# Minibinder design against a deazaflavin-dependent nitroreductase

The target is a deazaflavin-dependent nitroreductase from Actinomycetes, possibly a single domain of the full protein. Its binding site combines helices, strands and loops, with exposed methionines among polar and charged residues. All structures and outcomes here are computed, and no affinity has been measured.

Target sequence: MTTEQRNALNQQVIDQFREQGGTGPIGEMMHADRMVLLTHTGARTGTRRTTPMGFWRLDGDRVCVVASNMGAVHAPDWYHNVVAHPEVTVELGAERYAATAVPVTGAERDRLWAELLTAAPFFADHEKQAGRTIPLVELRRRP

Starting binder, 77 residues: MTPLEEIEELARRLYERASDYLRKKYADEGWDAKPKLELSFSSGSPSYLVELRDSDGNRKADEISEDELEEYIEKFQ

Here is the predicted structure of the unmutated complex.
Amino acid sequence: MTTEQRNALNQQVIDQFREQGGTGPIGEMMHADRMVLLTHTGARTGTRRTTPMGFWRLDGDRVCVVASNMGAVHAPDWYHNVVAHPEVTVELGAERYAATAVPVTGAERDRLWAELLTAAPFFADHEKQAGRTIPLVELRRRP
Amino acid sequence: MTPLEEIEELARRLYERASDYLRKKYADEGWDAKPKLELSFSSGSPSYLVELRDSDGNRKADEISEDELEEYIEKFQ
Repeated sequence: MTTEQRNALNQQVIDQFREQGGTGPIGEMMHADRMVLLTHTGARTGTRRTTPMGFWRLDGDRVCVVASNMGAVHAPDWYHNVVAHPEVTVELGAERYAATAVPVTGAERDRLWAELLTAAPFFADHEKQAGRTIPLVELRRRP
Repeated sequence: MTPLEEIEELARRLYERASDYLRKKYADEGWDAKPKLELSFSSGSPSYLVELRDSDGNRKADEISEDELEEYIEKFQ
């Protein structure tokens, strides 16, 4: 898949997510209920970009995203962007809110990672493939 | 065709071509693999889901990248 094809796909998914209020099926193979839209600022370019991605509610209701990049050696671009510019916008269901992207570290990360693996055990395989600790990022709502 | 229709058509073709590879890959670990016709955005890009069941009825899922499926297609054609 070329960059142009991926961008066009992501835009169609974003448009349908918003039209449906962040719930229900997108096409035959995707589900808006299982994703957020993350709007983040390019680390080098400063341009804003909206990326659809899967999310998990951990430790009750902490909304988290996983920078696994499918077990690749390098983290995804959105992760580098939120490290450089942690002020993000989150669209989750029908809500749109300002958030701070906070990488979870240390023992707290390990505890949340263990909880994540009960719901999504394939992330353990991704961590092995990557040969690195996969970042777990909390999207903290800003008042 | 829309971009969504294009990726869904590609996904169906990749699952069909990779089905023998997927069965063999997971059978060596004791899993009966069934491709799940679903796409995920776990890292901001589409990924392919596989449902796994063992002989005791335990279940788990795996995600497979497009690159991994293409590697199979290259090696076993």

The binder's first helix lies against target L9, Q12 and the I26–M30 loop. Its first strand runs from target M29 to G54, and its other strands reach target M70 and F122. Every mutation is in the binder. Each trial is compared with the reference, the best design so far, which is initially the starting binder.

Trial 1. The combination I7->D, E38->Y and E66->V scores far below the reference. In the reference, helix residue I7 packs against target L9, strand residue E38 forms a salt bridge with target R34, and E66 has no steady contact. The variant has no reliable pose. A charge beside leucine or the loss of the ion pair could each contribute.

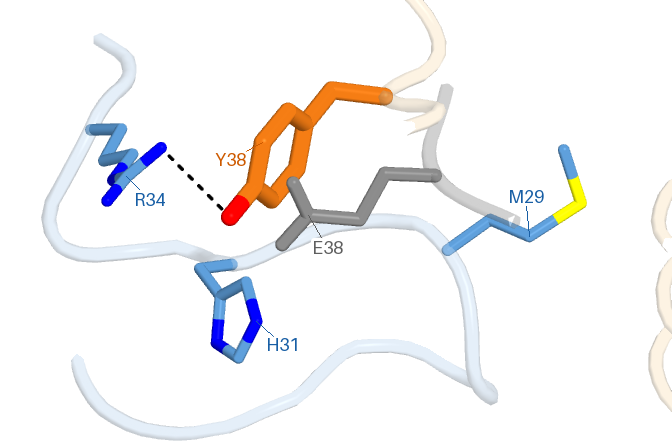
E38->Y near target M29, H31 and R34, with the old side chain gray, the new one orange and target residues blue. Throughout, dashed lines are the polar contacts of just the one model drawn; the description keeps to bonds found in a majority of the models.

Trial 2. Together, L37->Q, E38->D and E63->A are predicted to be harmless, and the reference stays. Loop residue 37 goes from packing against target M29 to grazing it. D38 keeps the salt bridge to target R34 and adds a hydrogen bond to H31. In the third strand, A63 retains target F122 but loses M70. These changes may be minor or may offset one another.

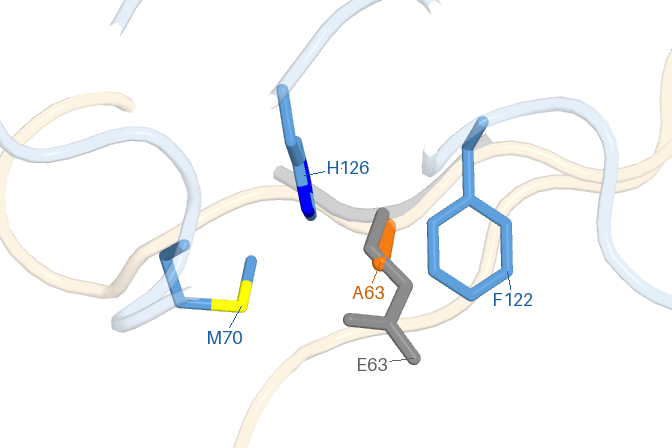
E63->A beside target M70, F122 and H126.

Trial 3. With P3->G, L4->E and E38->L, the predicted effect is strongly negative. At the start of the first helix, P3 rests on target A8 and L9, while L4 sits among target L9, I26 and M30. No dependable pose emerges for the variant. Glycine offers little to pack, glutamate brings charge to a nonpolar patch, and leucine cannot pair with target R34, so all are plausible causes.

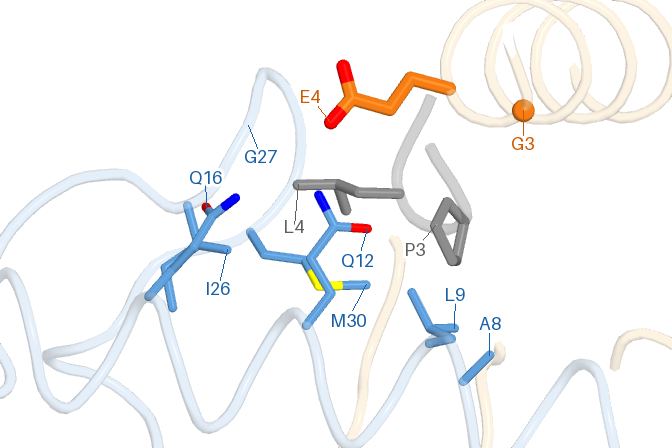
L4->E and P3->G near target A8, L9, I26 and M30, with the variant laid onto the earlier pose.

Trial 4. The pair L4->E and L39->V is far inferior by the score. Strand residue L39 packs against target M29 and M30 and makes a backbone hydrogen bond with M29. The variant cannot be placed with confidence. Glutamate at position 4 is again suspect, although the shorter valine may also cover the methionines poorly.

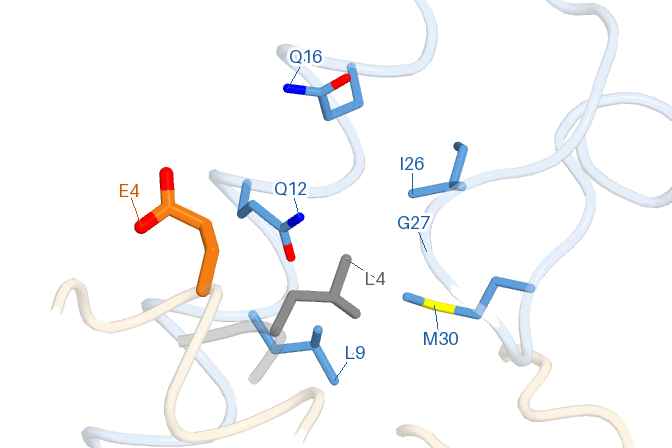
L4->E near target L9, Q12, I26 and M30.

Trial 5. R12->V with E63->T is predicted to be damaging. Helix residue R12 forms a salt bridge with target E28 and lies against M29, while E63 touches target M70 and F122. The new pose is uncertain. Since alanine at position 63 was tolerated in trial 2, losing the arginine seems the likelier cause.

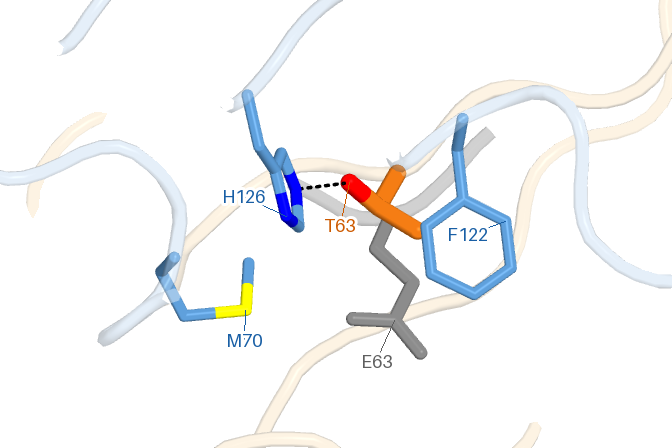
E63->T beside target M70, F122 and H126.

Trial 6. A variant carrying I7->Q, E8->S and S43->R scores well below the reference. Besides the contact between I7 and target L9, this alters E8, which hydrogen-bonds to the backbone of target E28 and M29, and loop residue S43, which does the same at target N69 and M70. No trustworthy pose results. Serine may be too short to replace glutamate, and arginine too bulky for the loop.

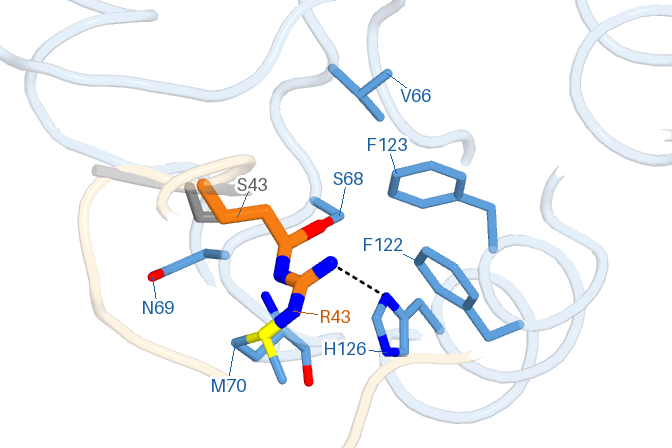
S43->R near target S68, N69, M70 and F122.

Trial 7. For L39->F and F41->D, the predicted effect is sharply negative. Strand residue F41 nestles among target L9, V13, M30 and P52, with its backbone bonded to G54. The variant's placement is unresolved. Aspartate would replace a ring with a charge in this hydrophobic pocket, and F39 might crowd the target's methionines.

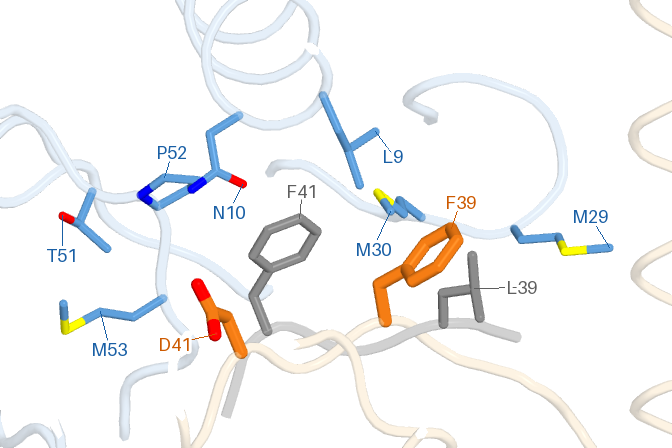
F41->D and L39->F near target L9, M29, M30 and P52, with the variant laid onto the earlier pose.

Trial 8. P3->Y plus E38->Y is inferior by the score. Large rings replace the compact proline against target A8 and L9 and the acid paired with target R34. With no reliable pose, poor fit and lost charge pairing remain only possible explanations.

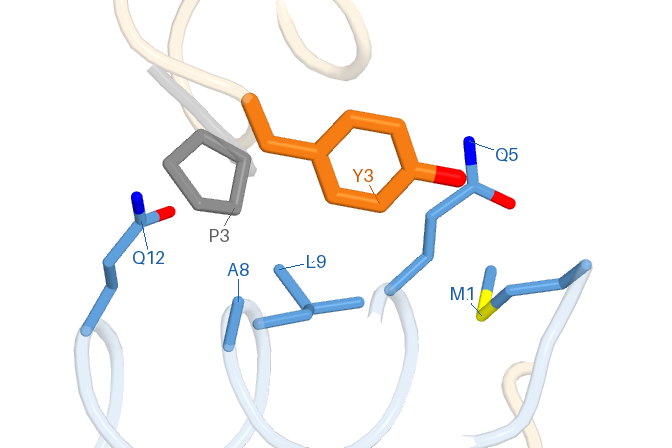
P3->Y near target A8, L9 and Q12.

Trial 9. L4->K and E63->F are jointly predicted to be very harmful. Lysine puts a charge where leucine met target L9, I26 and M30, and phenylalanine adds bulk beside target M70 and F122. The pose is again uncertain. Along with trials 3 and 4, this suggests that position 4 suits neither charge, though it never changes alone.

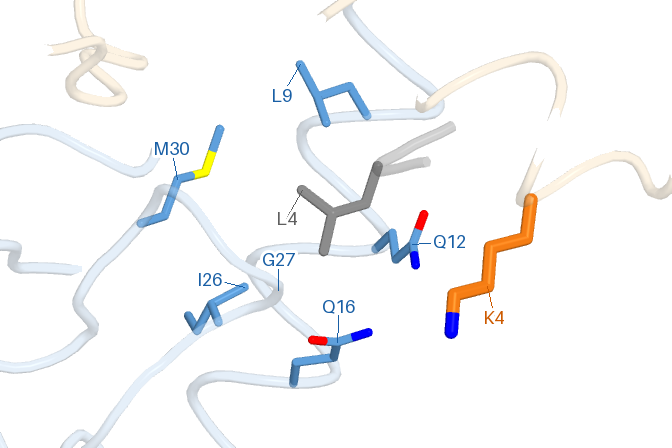
L4->K near target L9, I26 and M30, with the variant laid onto the earlier pose.

Trial 10. The pair S43->D and S47->V scores above the reference and replaces it. D43 keeps the hydrogen bond to the backbone of target N69 and gives up the one to M70. It now packs against target P76 and W78 and hydrogen-bonds to W78, whose indole NH suits a carboxylate. V47, in the second strand, offers target M70 a more hydrophobic partner than serine. Binder G44 also gains a backbone hydrogen bond with target P52. Either mutation could underlie the gain.

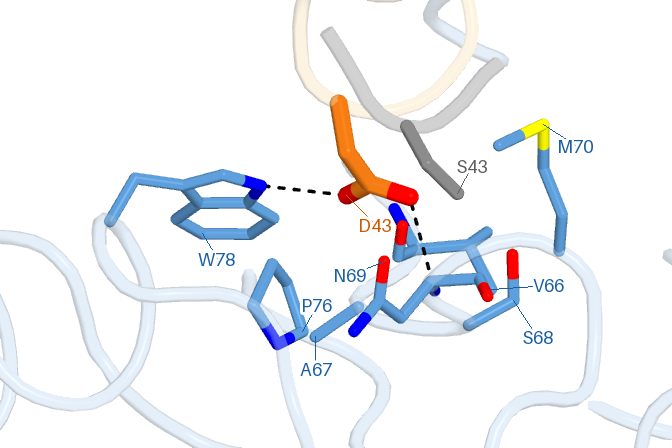
S43->D near target N69, M70, P76 and W78.

Trial 11. L49->K with E63->L scores about level with the reference, so neither is kept. In the second strand, residue 49 leaves target F122 and brings a positive charge near target R34. L63 loses the glutamate's hydrogen bond to target H126 but packs against both M70 and F122. Added packing may balance some repulsion.

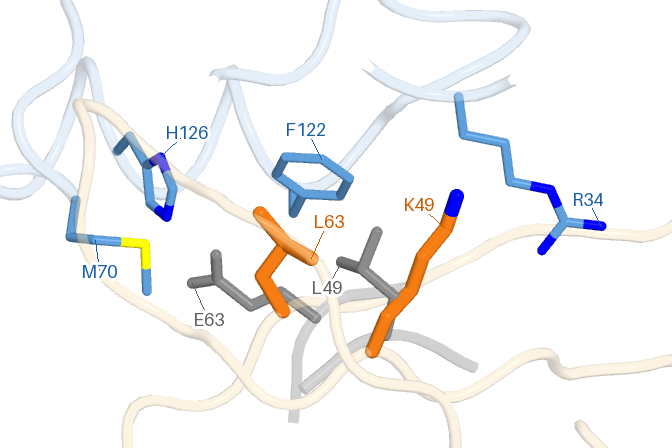
E63->L and L49->K near target R34, M70, F122 and H126.

Trial 12. The predicted effect of L4->I and F41->Y is positive, and both are carried forward. I4 stays hydrophobic and keeps its backbone hydrogen bond to target Q12, while its packing shifts from L9 and I26 to Q12 and V13. Y41 retains most of the pocket contacts, trades target L9 for N10 and M53, and hydrogen-bonds to N10. A ring with a polar tip plausibly suits this pocket, but the credit is shared.

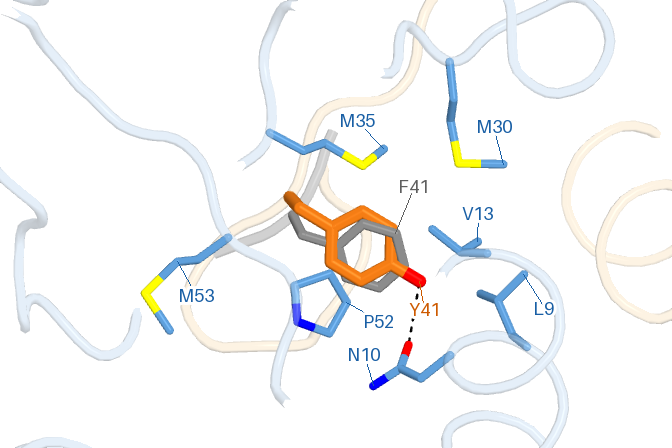
F41->Y among target N10, V13, M30, M35, P52 and M53.

Trial 13. E38->Y combined with G44->P is predicted to be severely damaging. Residue 38 only skims the target in both models. Loop residue G44 makes backbone hydrogen bonds with target N10 and P52, whereas P44 meets target R6 instead. Binder D43 also loses its bond to target N69, and binder S42 and R12 lose packing. Proline lacks a backbone NH and restricts the turn, making it the more likely cause.

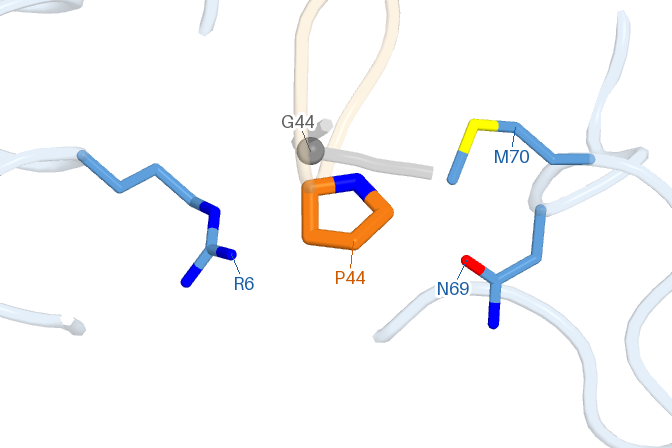
G44->P near target R6, N69 and M70, with the old binder laid onto the new pose.

Trial 14. E63->L with E68->R is superior by the score and becomes the reference. Residue 63 packs against target F122 before and after, and leucine is a natural partner for that ring. R68, in the second helix, just brushes target Q129, where E68 had no steady contact. These small differences do not clearly explain the gain, and L63 brought no net benefit alongside K49 in trial 11.

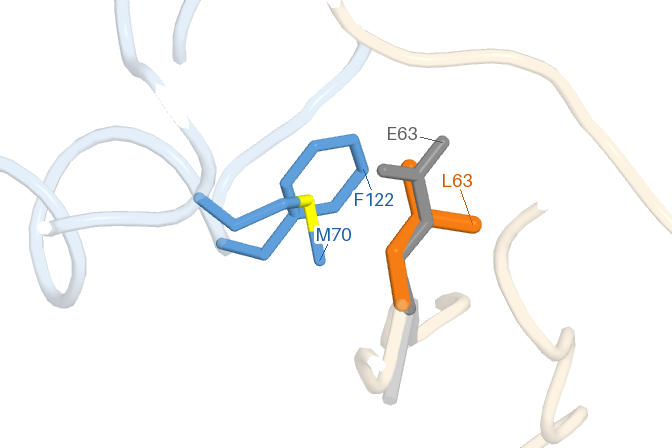
E63->L beside target M70 and F122.

Trial 15. The set E8->V, Y41->F and L63->N scores far below the reference. V8 still touches target M29 but cannot hydrogen-bond to the backbone of that loop. F41 loses the bond to target N10, and N63 sets a polar group against target M70 and F122. New contacts elsewhere, including a salt bridge from binder E51 to target R34, do not compensate. The lost hydrogen bonds are a reasonable explanation, though no mutation is isolated.

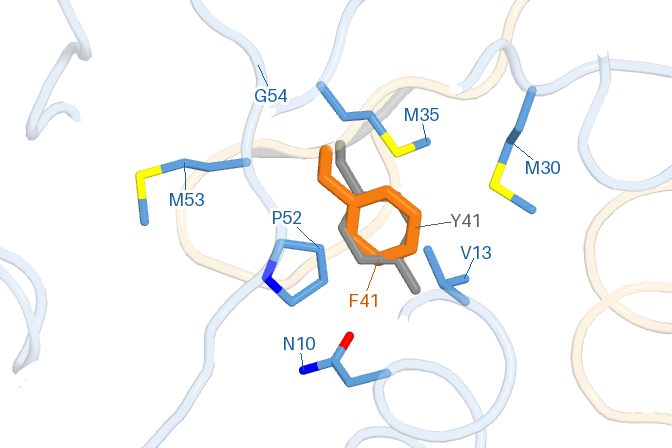
Y41->F among target N10, V13, M30 and P52.

Trial 16. A11->M and I64->F together are predicted to be harmful. Helix residue A11 packs against target M29, but the longer methionine makes no steady contact. Strand residue 64 hardly reaches target M70 in either form. A small side chain may fit best at position 11, although F64 could also disturb the binder's own packing.

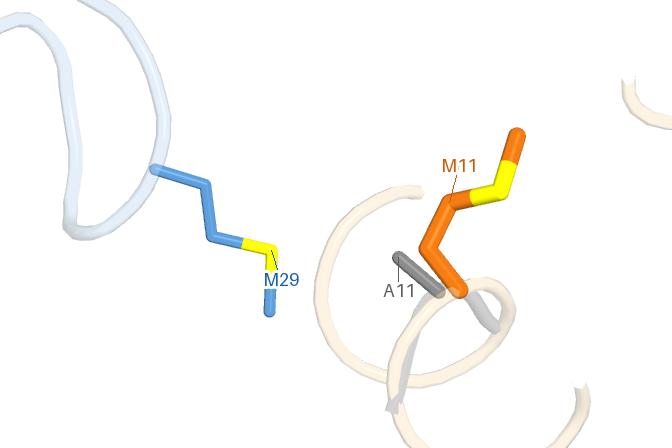
A11->M beside target M29.

Trial 17. L39->I, E51->F and I73->A are predicted to be advantageous as a set, and all are kept. I39 preserves the backbone bond to target M29 and extends its packing to M30, while binder I4 and Y41 lose contact with M30, and Y41 with M35 too. F51, in the second strand, only grazes target R34, and helix position 73 has no steady contact. Isoleucine's preference for strands may help, but the contacts do not settle the cause.

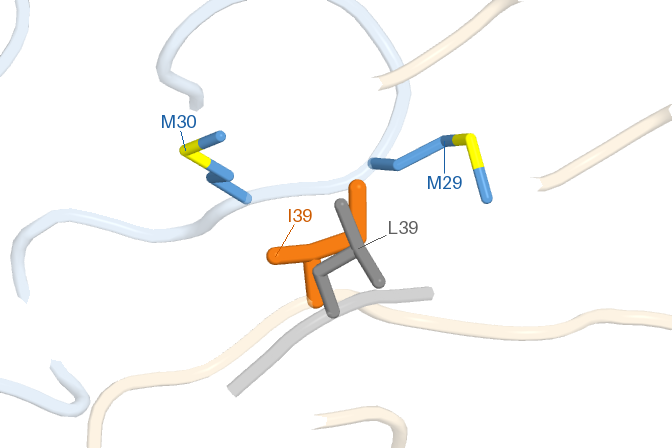
L39->I against target M29 and M30.

The trial 17 design is the best overall and scores far above the start, with a confidently predicted interface. It carries L4->I, L39->I, F41->Y, S43->D, S47->V, E51->F, E63->L, E68->R and I73->A.

Final binder: MTPIEEIEELARRLYERASDYLRKKYADEGWDAKPKLEISYSDGSPVYLVFLRDSDGNRKADLISEDRLEEYAEKFQ

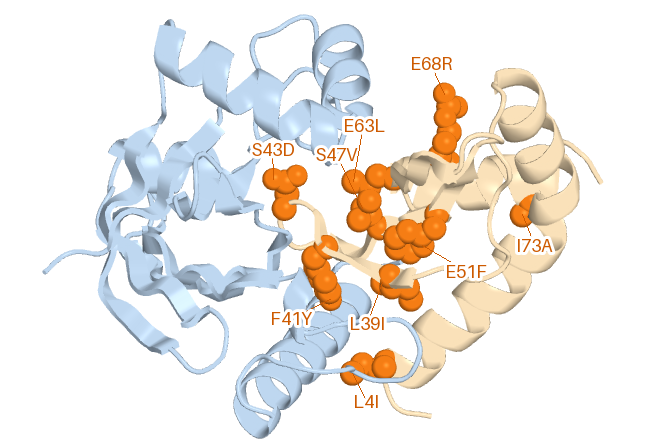
The final complex, with the target pale blue, the binder pale orange and side chains that differ from the start as orange spheres.

The predictions favor a hydrophobic interface held by well-placed hydrogen bonds, with the caveat that every trial combines mutations. In the binder's first helix, they favor P3, I4 and I7 against target A8, L9 and V13. Around target E28 and M29, they favor E8 for backbone hydrogen bonds, a small A11, and R12 for a salt bridge.

Along the first strand and its loop, the preferred pattern is an acid at 38 near target R34, isoleucine at 39 on M29 and M30, tyrosine at 41 reaching N10, aspartate at 43 bonded to N69 and W78, and glycine at 44 beside P52. Binder V47 and L63 cover target M70 and F122, though position 63 appears more permissive.

The predictions argue against charge at binder positions 4 and 41, aspartate or glutamine at 7, arginine at 43, proline at 44, extra bulk at 3 and 11, and giving up the polar side chains at 8 and 12.